# Side-chain substitutions in a minibinder for an alpha/beta hydrolase

The target is an alpha/beta hydrolase, or possibly one domain of it: MNDLFWNSSLGSATGEIYIPKGLGPFPGIIMFDTGSIKSTKTYATFYAEKMKEIGFLSFLVSLNLNQSSNYKINEIGSAIEYISNRKEVNNNIYLIKIEKNSFLDLNIELYKNYFQAIVSINYFDLNN

The starting binder has 63 residues: HRIEVDDPVPDIRGERDELRYLKKIVKVILRAAESRYGEDDESLEEAIERLRDLIEEIEEELR

A model of the two together, with the target as the first chain:
């Protein structure tokens, strides 16, 4: 279990970090989950554990959809900066978006230079 | 560089389904990493190798 807390300019933020064994530095993955689809969080956790097993440091950020837009923007930016500045992560950082969310798309673009690639896996609910 | 995949929410009912969806995710990440290939970055080459090895391991487990 790897719960993490860090401070943003608008409040505390939280996430889960999955650090591989070994000395590092490791290639990194950051994933955002808005909690809109419960099973998506389960899949993100599963993927993070598997990527850890092969030497990728994964950072899973749970966003609170009930917060103001400014809070969410700050939370996204602080998470990206936080993981990018950790000594265990090298310059090969991938952003993986695991749900369709235009708010995330817009705000992630501001940080595109932090990532080798941005991968959008737009899971959709068949009932929507 | 962006890669987009549209997919319904996975219906994972067991370990084999978990492996199938993991393979799909790893292949997408591998495609993203390979699209940057040739930037003379040893760390990126290592990441690609690890992703390929994981895919092969999953395929062996599924067979």
């Amino acid at each position: 279990m790897n719960d993490l807390f860090w401070n943003s300019s608008l409040g505390s933020a939280t996430g889960e970090i999955y650090i591989p064994k070994g000395l590092g530095p490791f290639p990194g993955i950051i994933m955002f989950d808005t909690g809109s689809i419960k099973s998506t969080k389960t899949y993100a956790t599963f993927y993070a554990e598997k990527m850890k097993e092969i030497g990728f440091l994964s950072f899973l950020v749970s966003l609170n959809l009930n917060q103001s837009s400014n809070y969410k923007i700050n939370e996204i930016g602080s998470a990206i900066e936080y993981i990018s500045n950790r000594k265990e992560v090298n310059n090969n950082i991938y952003l993986i978006k695991i749900e369709k969310n235009s708010f995330l798309d817009l705000n992630i673009e501001l940080y595109k230079n932090y990532f080798q690639a941005i991968v959008s896996i737009n899971y959709f609910d068949l009932n929507n | 560089h962006r890669i987009e995949v549209d997919d319904p929410v996975p219906d994972i009912r067991g370990e084999r389904d978990e492996l199938r969806y993991l393979k799909k995710i790893v292949k997408v990440i591998l495609r993203a990493a390979e699209s940057r290939y040739g930037e003379d970055d040893e760390s990126l080459e290592e990441a690609i190798e690890r992703l390929r090895d994981l895919i092969e391991e999953i395929e062996e487990e599924l067979r």

The binder's first residues pair, backbone to backbone, with the target strand carrying Ile118 and Ser120. Its two helices cover a largely hydrophobic target surface that includes Phe46, Tyr47, Ile54, Phe56 and Val119. Every structure and binding change described here is computed, and none is measured. Each step is compared with the parent, meaning the best design so far.

1. Say we engineer Y21R into the binder's first helix. Gain, loss, or no real change in binding? A large predicted gain. Tyr21 has no stable partner, whereas Arg21 lies against target Ile121. Binder Glu18 also gains hydrogen bonds to target Tyr47 and Tyr123, although binder Asp7 and Ile29 lose contacts. Arginine's long, flexible chain may supply packing while its charge helps position the glutamate. This variant becomes the parent.

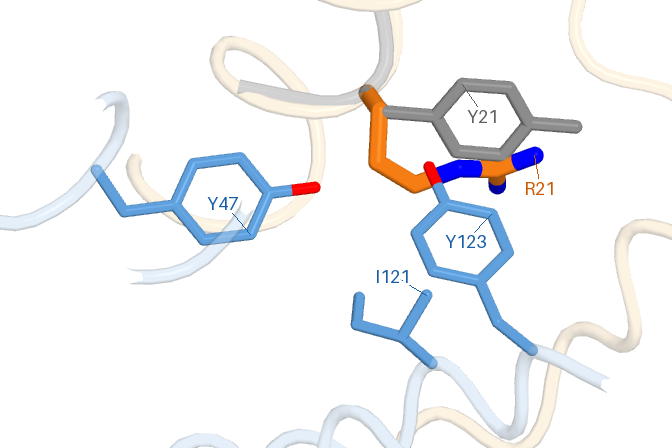
Y21R near target Tyr47, Ile121 and Tyr123, with the old binder laid onto the new pose, the old side chain gray, the new one orange and target residues blue. In every panel, a dashed line is a polar contact in that particular model; the text counts only contacts that most of the models share.

2. Is the interaction likely to be reinforced by R36Q/L54I, one substitution in each helix? No, it is predicted to be badly undermined. In the parent, Arg36 hydrogen-bonds to target Asn92 and Gln116, and Leu54 rests on target Ile54. The variant cannot be placed reliably on the target, and this step alone cannot tell us which substitution is responsible.

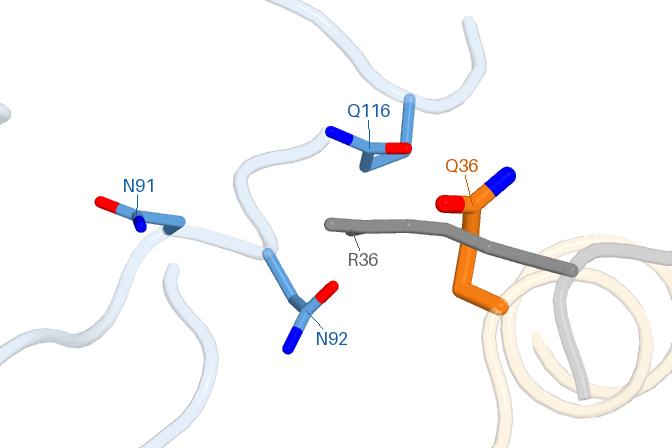
R36Q beside target Asn91, Asn92 and Gln116.

3. Which word fits the binding of E18V/L51F, stronger or weaker? Far weaker, by prediction, with no dependable bound arrangement. Valine cannot make Glu18's hydrogen bonds to target Tyr47 and Tyr123. In the second helix, phenylalanine may be too bulky where Leu51 fits against target Ile54 and Phe56. Either could account for the result.

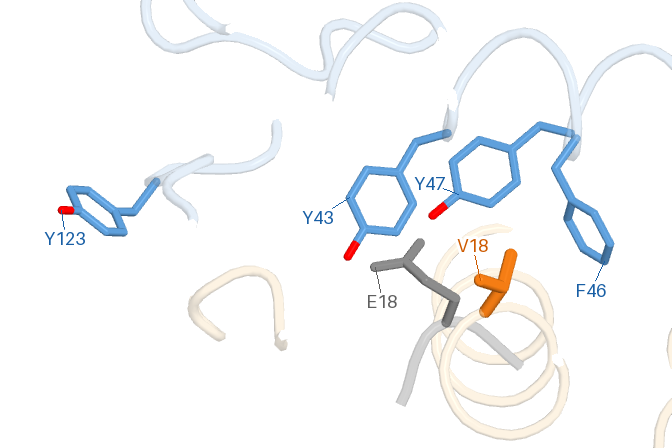
E18V among target Tyr43, Phe46, Tyr47 and Tyr123.

4. Suppose we introduce D7L/V28I. Does binding gain, lose or hold level? The prediction is a large loss. Binder loop position 7 only grazes the target before and after, and Ile28 in the first helix meets target Val119 as valine does. Elsewhere, however, binder Glu18 loses its bonds to the target tyrosines and Arg21 leaves target Ile121, suggesting that the pair shifts how the helix sits.

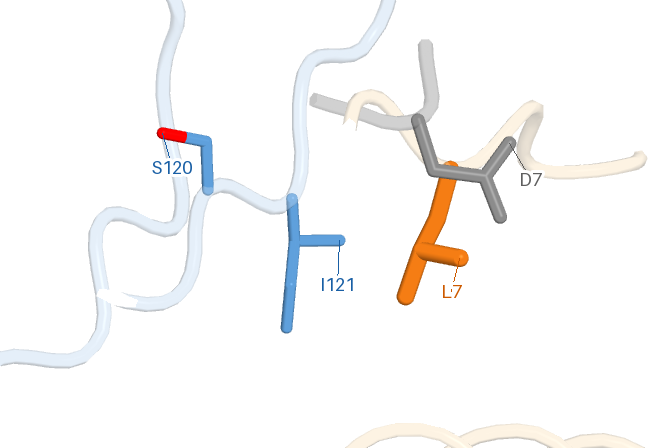
D7L near target Ser120 and Ile121.

5. Is L54I alone likely to reinforce the interaction? No, a severe weakening is predicted, and the binder has no trustworthy placement. Isoleucine is as large as leucine but branches closer to the backbone, which may suit the helix less well or spoil the fit against target Ile54. This substitution is enough to explain step 2, leaving the effect of R36Q unknown.

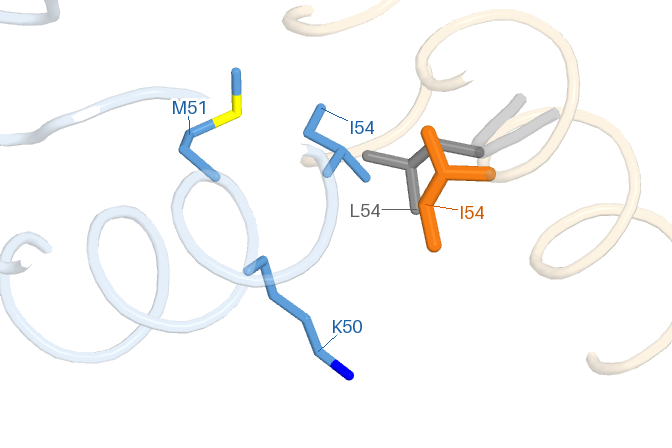
L54I facing target Lys50, Met51 and Ile54.

6. Stronger or weaker with D6E/V9I, in the loop after the binder's strand? Neither; predicted binding is about equal. Asp6's hydrogen bond to target Asn122 and Val9's packing against target Tyr123 both give way to glancing contacts. The slightly larger side chains keep their chemical character and seem to be tolerated. The parent still carries only Y21R.

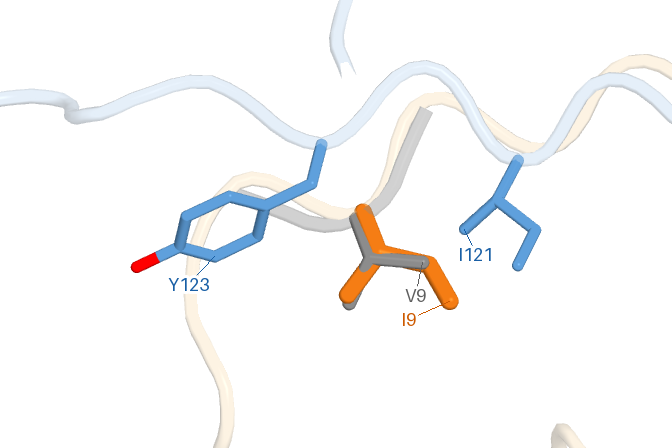
V9I beside target Ile121 and Tyr123.

7. Say we build S35R/G38A into the end of the first helix. Gain, loss, or no real change? A predicted gain. Neither position holds a lasting target contact before or after, so direct contacts do not explain it. Alanine and arginine both favor helices more than the residues they replace, and may steady the fold. Farther away, binder Pro8, Val9 and Asp11 pick up contacts with target Lys100, Asn122 and Ile37, respectively. Both substitutions enter the parent.

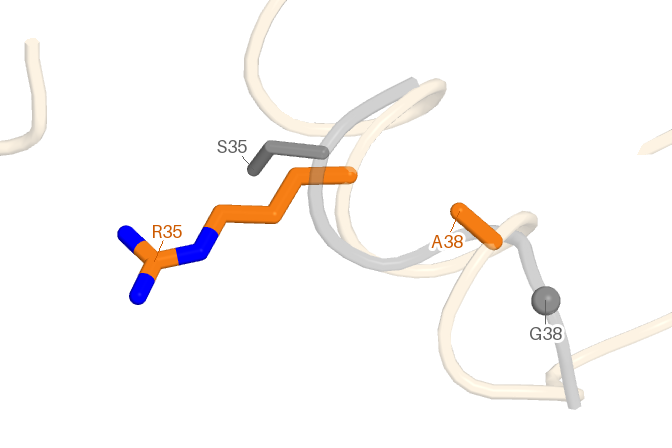
S35R/G38A, with no target residue near enough to draw.

8. Should we expect E4Y/R50Q to reinforce the interaction? No, it is predicted to stay much as it is. Binder strand position 4 bonds to target Ile118 and Ser120 through its backbone, which tyrosine also offers. In the second helix, Gln50 leans on target Ile54 as Arg50 does, so that contact apparently needs no charge. Neither substitution is kept.

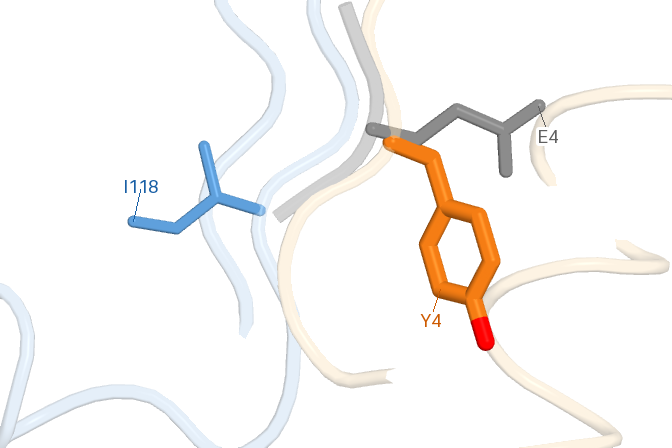
E4Y alongside target Ile118.

9. Would you call the binding of R2A/R50Q stronger or weaker? Neither, according to the prediction. Near the binder's N-terminus, Ala2 retains the backbone bond to target Ile118, adds one to target Gln116 and touches target Ala117. Gln50 again preserves the packing against target Ile54. The added contacts bring no evident benefit, and the parent stands.

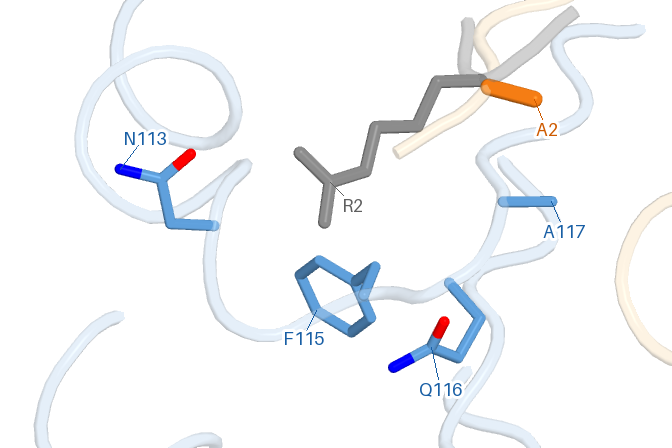
R2A near target Asn113, Phe115, Gln116 and Ala117.

10. Imagine L22H in the first helix. Is that a gain, a loss, or no real change? No real change is predicted. Leu22 sits against target Phe46 and Lys50; histidine keeps both and reaches target Tyr47 too. Its flat ring seems an adequate replacement beside these aromatic residues, but the parent retains leucine.

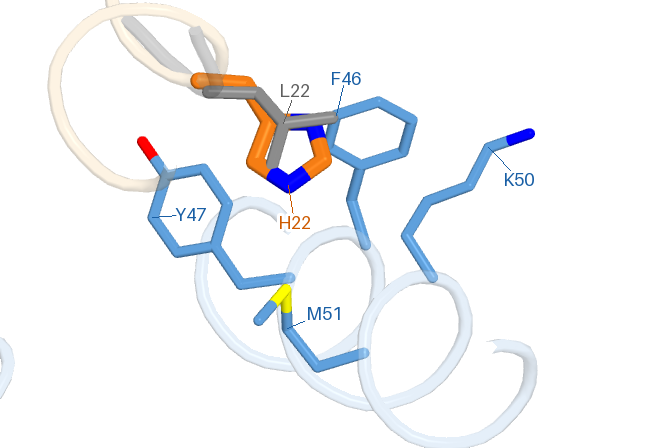
L22H among target Phe46, Tyr47, Lys50 and Met51.

11. Is the loop pair P8N/I12L likely to tighten the interaction? No, the computed binding hardly moves. Pro8 nestles against target Lys100 and Phe124, which Asn8 merely brushes, while Leu12 takes over Ile12's contact with target Leu126. Binder Glu4 also loses its backbone bonds to the target strand, and the contacts do not reveal why this costs so little. The pair is set aside.

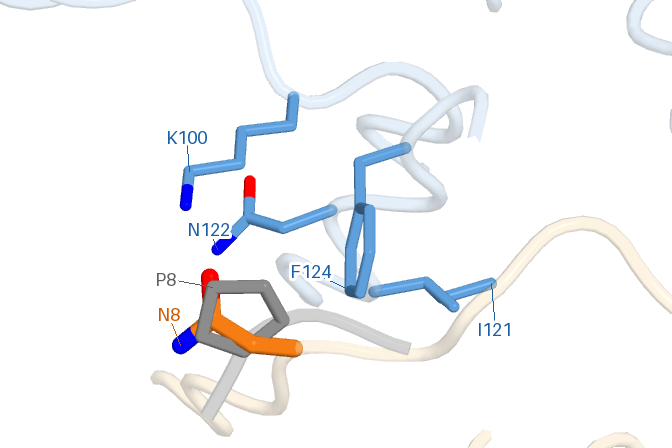
P8N near target Lys100, Ile121, Asn122 and Phe124.

12. Pick the word for P8D/D40G: stronger or weaker? Stronger, in the prediction. Asp8 keeps proline's packing against target Lys100 and Phe124 and adds a salt bridge to that lysine. Position 40, in the loop between the binder's helices, has no steady partner either way. The charge pair is the plausible cause, since neutral Asn8 accompanies no gain, but neither substitution is tested alone. Both join the parent.

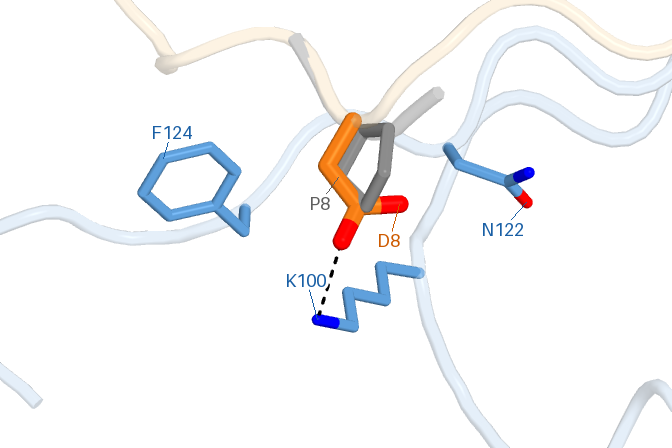
P8D near target Lys100, Asn122 and Phe124.

13. Say we make H1M at the binder's tip. Gain, loss, or neither? Neither, as computed. Methionine keeps histidine's contact with target Lys112 and also reaches target Ile118, while binder Ile25 loses touch with target Val119. A chain end may be too mobile for extra packing to matter much, and His1 stays.

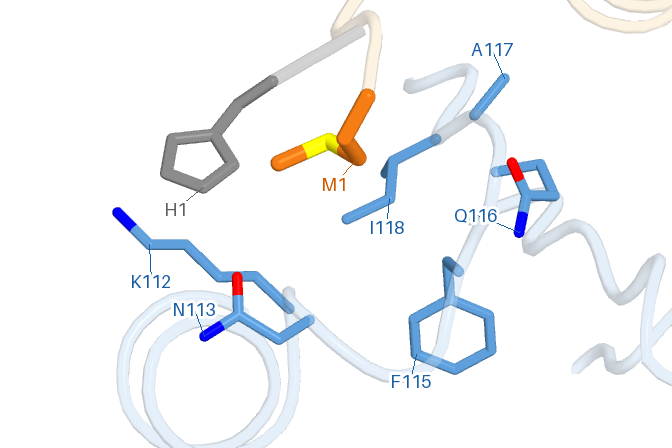
H1M beside target residues including Lys112, Gln116 and Ile118.

14. Is the interaction likely to be strengthened by I25S/L44G? No, it is predicted to weaken. From the first helix, Ile25 fills a hydrophobic patch of target Tyr47, Ile96, Val119 and Ile121, which small, polar serine scarcely reaches. Gly44 gives up Leu44's contact with target Asn92 and may loosen the second helix. Both could contribute, and neither is kept.

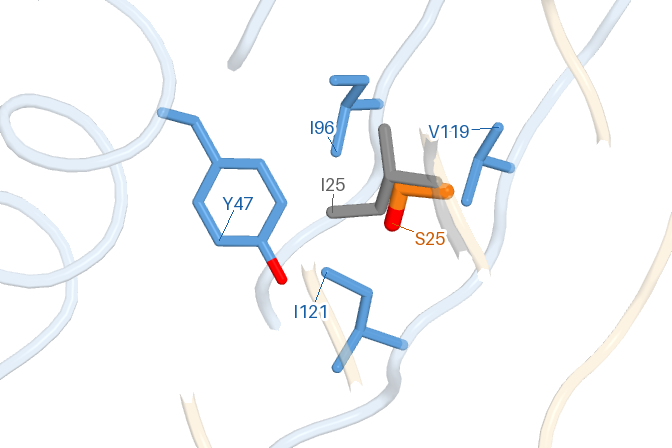
I25S facing target Tyr47, Ile96, Val119 and Ile121.

15. Does R2Y/R36T make binding stronger or weaker? The modelled binding is about equal. Tyr2 rests against target Ala117 but lacks Arg2's backbone bond to target Ile118. Thr36 hydrogen-bonds to target Gln116, which Arg36 only skims in this parent. These small exchanges may cancel, and the parent is unchanged.

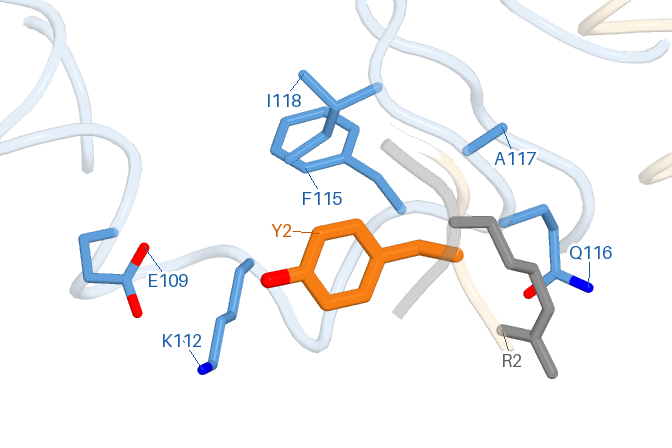
R2Y near target residues including Lys112, Ala117 and Ile118.

16. Suppose we put in V5L/L44R. Gain, loss, or no real change? No real change in predicted binding. Binder strand position 5 makes only faint contact with either side chain. Arg44 stays against target Asn92 and hydrogen-bonds to it and to target Gln116, but binder Asp41 loses its own bond to that asparagine. This polar edge appears to accept either long side chain. Neither substitution is carried forward.

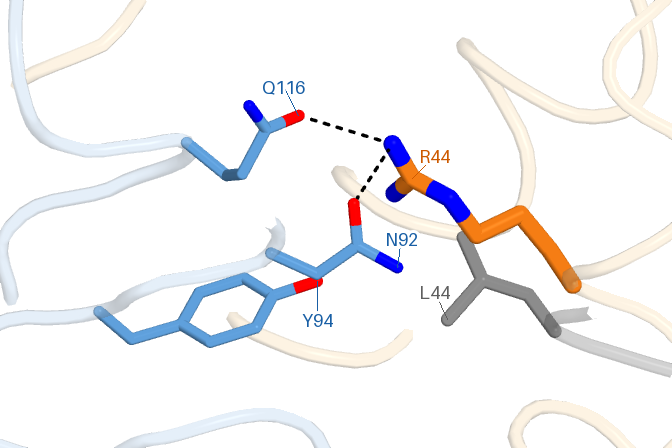
L44R beside target Asn92, Tyr94 and Gln116.

The best design overall comes from step 12, carries Y21R/S35R/G38A/P8D/D40G, and is predicted to bind far better than the start: HRIEVDDDVPDIRGERDELRRLKKIVKVILRAAERRYAEGDESLEEAIERLRDLIEEIEEELR

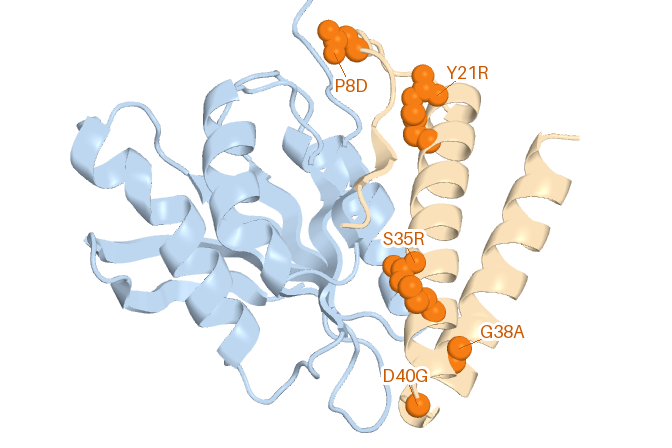
The whole final complex, with the target pale blue, the binder pale orange and side chains that differ from the start as orange spheres.

What, then, does this target want? The predictions favor a binder strand paired with target Ile118 and Ser120, where the backbone makes the hydrogen bonds and side chains can vary. In the following loop they favor an acidic residue at position 8 beside target Lys100, with binder Val9 and Asp11 bonded to the backbone of target Phe124.

On the helices, the predictions favor arginine over tyrosine at binder position 21, the only gain traced to a single substitution, although its contact with target Ile121 is not evident in the final complex. They also favor keeping binder Glu18 near the target tyrosines, Ile25 in the hydrophobic patch, and Leu51 and Leu54 against target Ile54. Helix-forming residues at binder positions 35 and 38 appear to help as a pair, while positions 22 and 50 accept the polar replacements tried.

The clearest thing to avoid is isoleucine at binder position 54, where even a change of branching is predicted to be very costly. The predictions also disfavor E18V/L51F, D7L/V28I and I25S/L44G, each judged only as a pair. Together they suggest preserving the shape as well as the hydrophobicity of the side chains that seat the helices.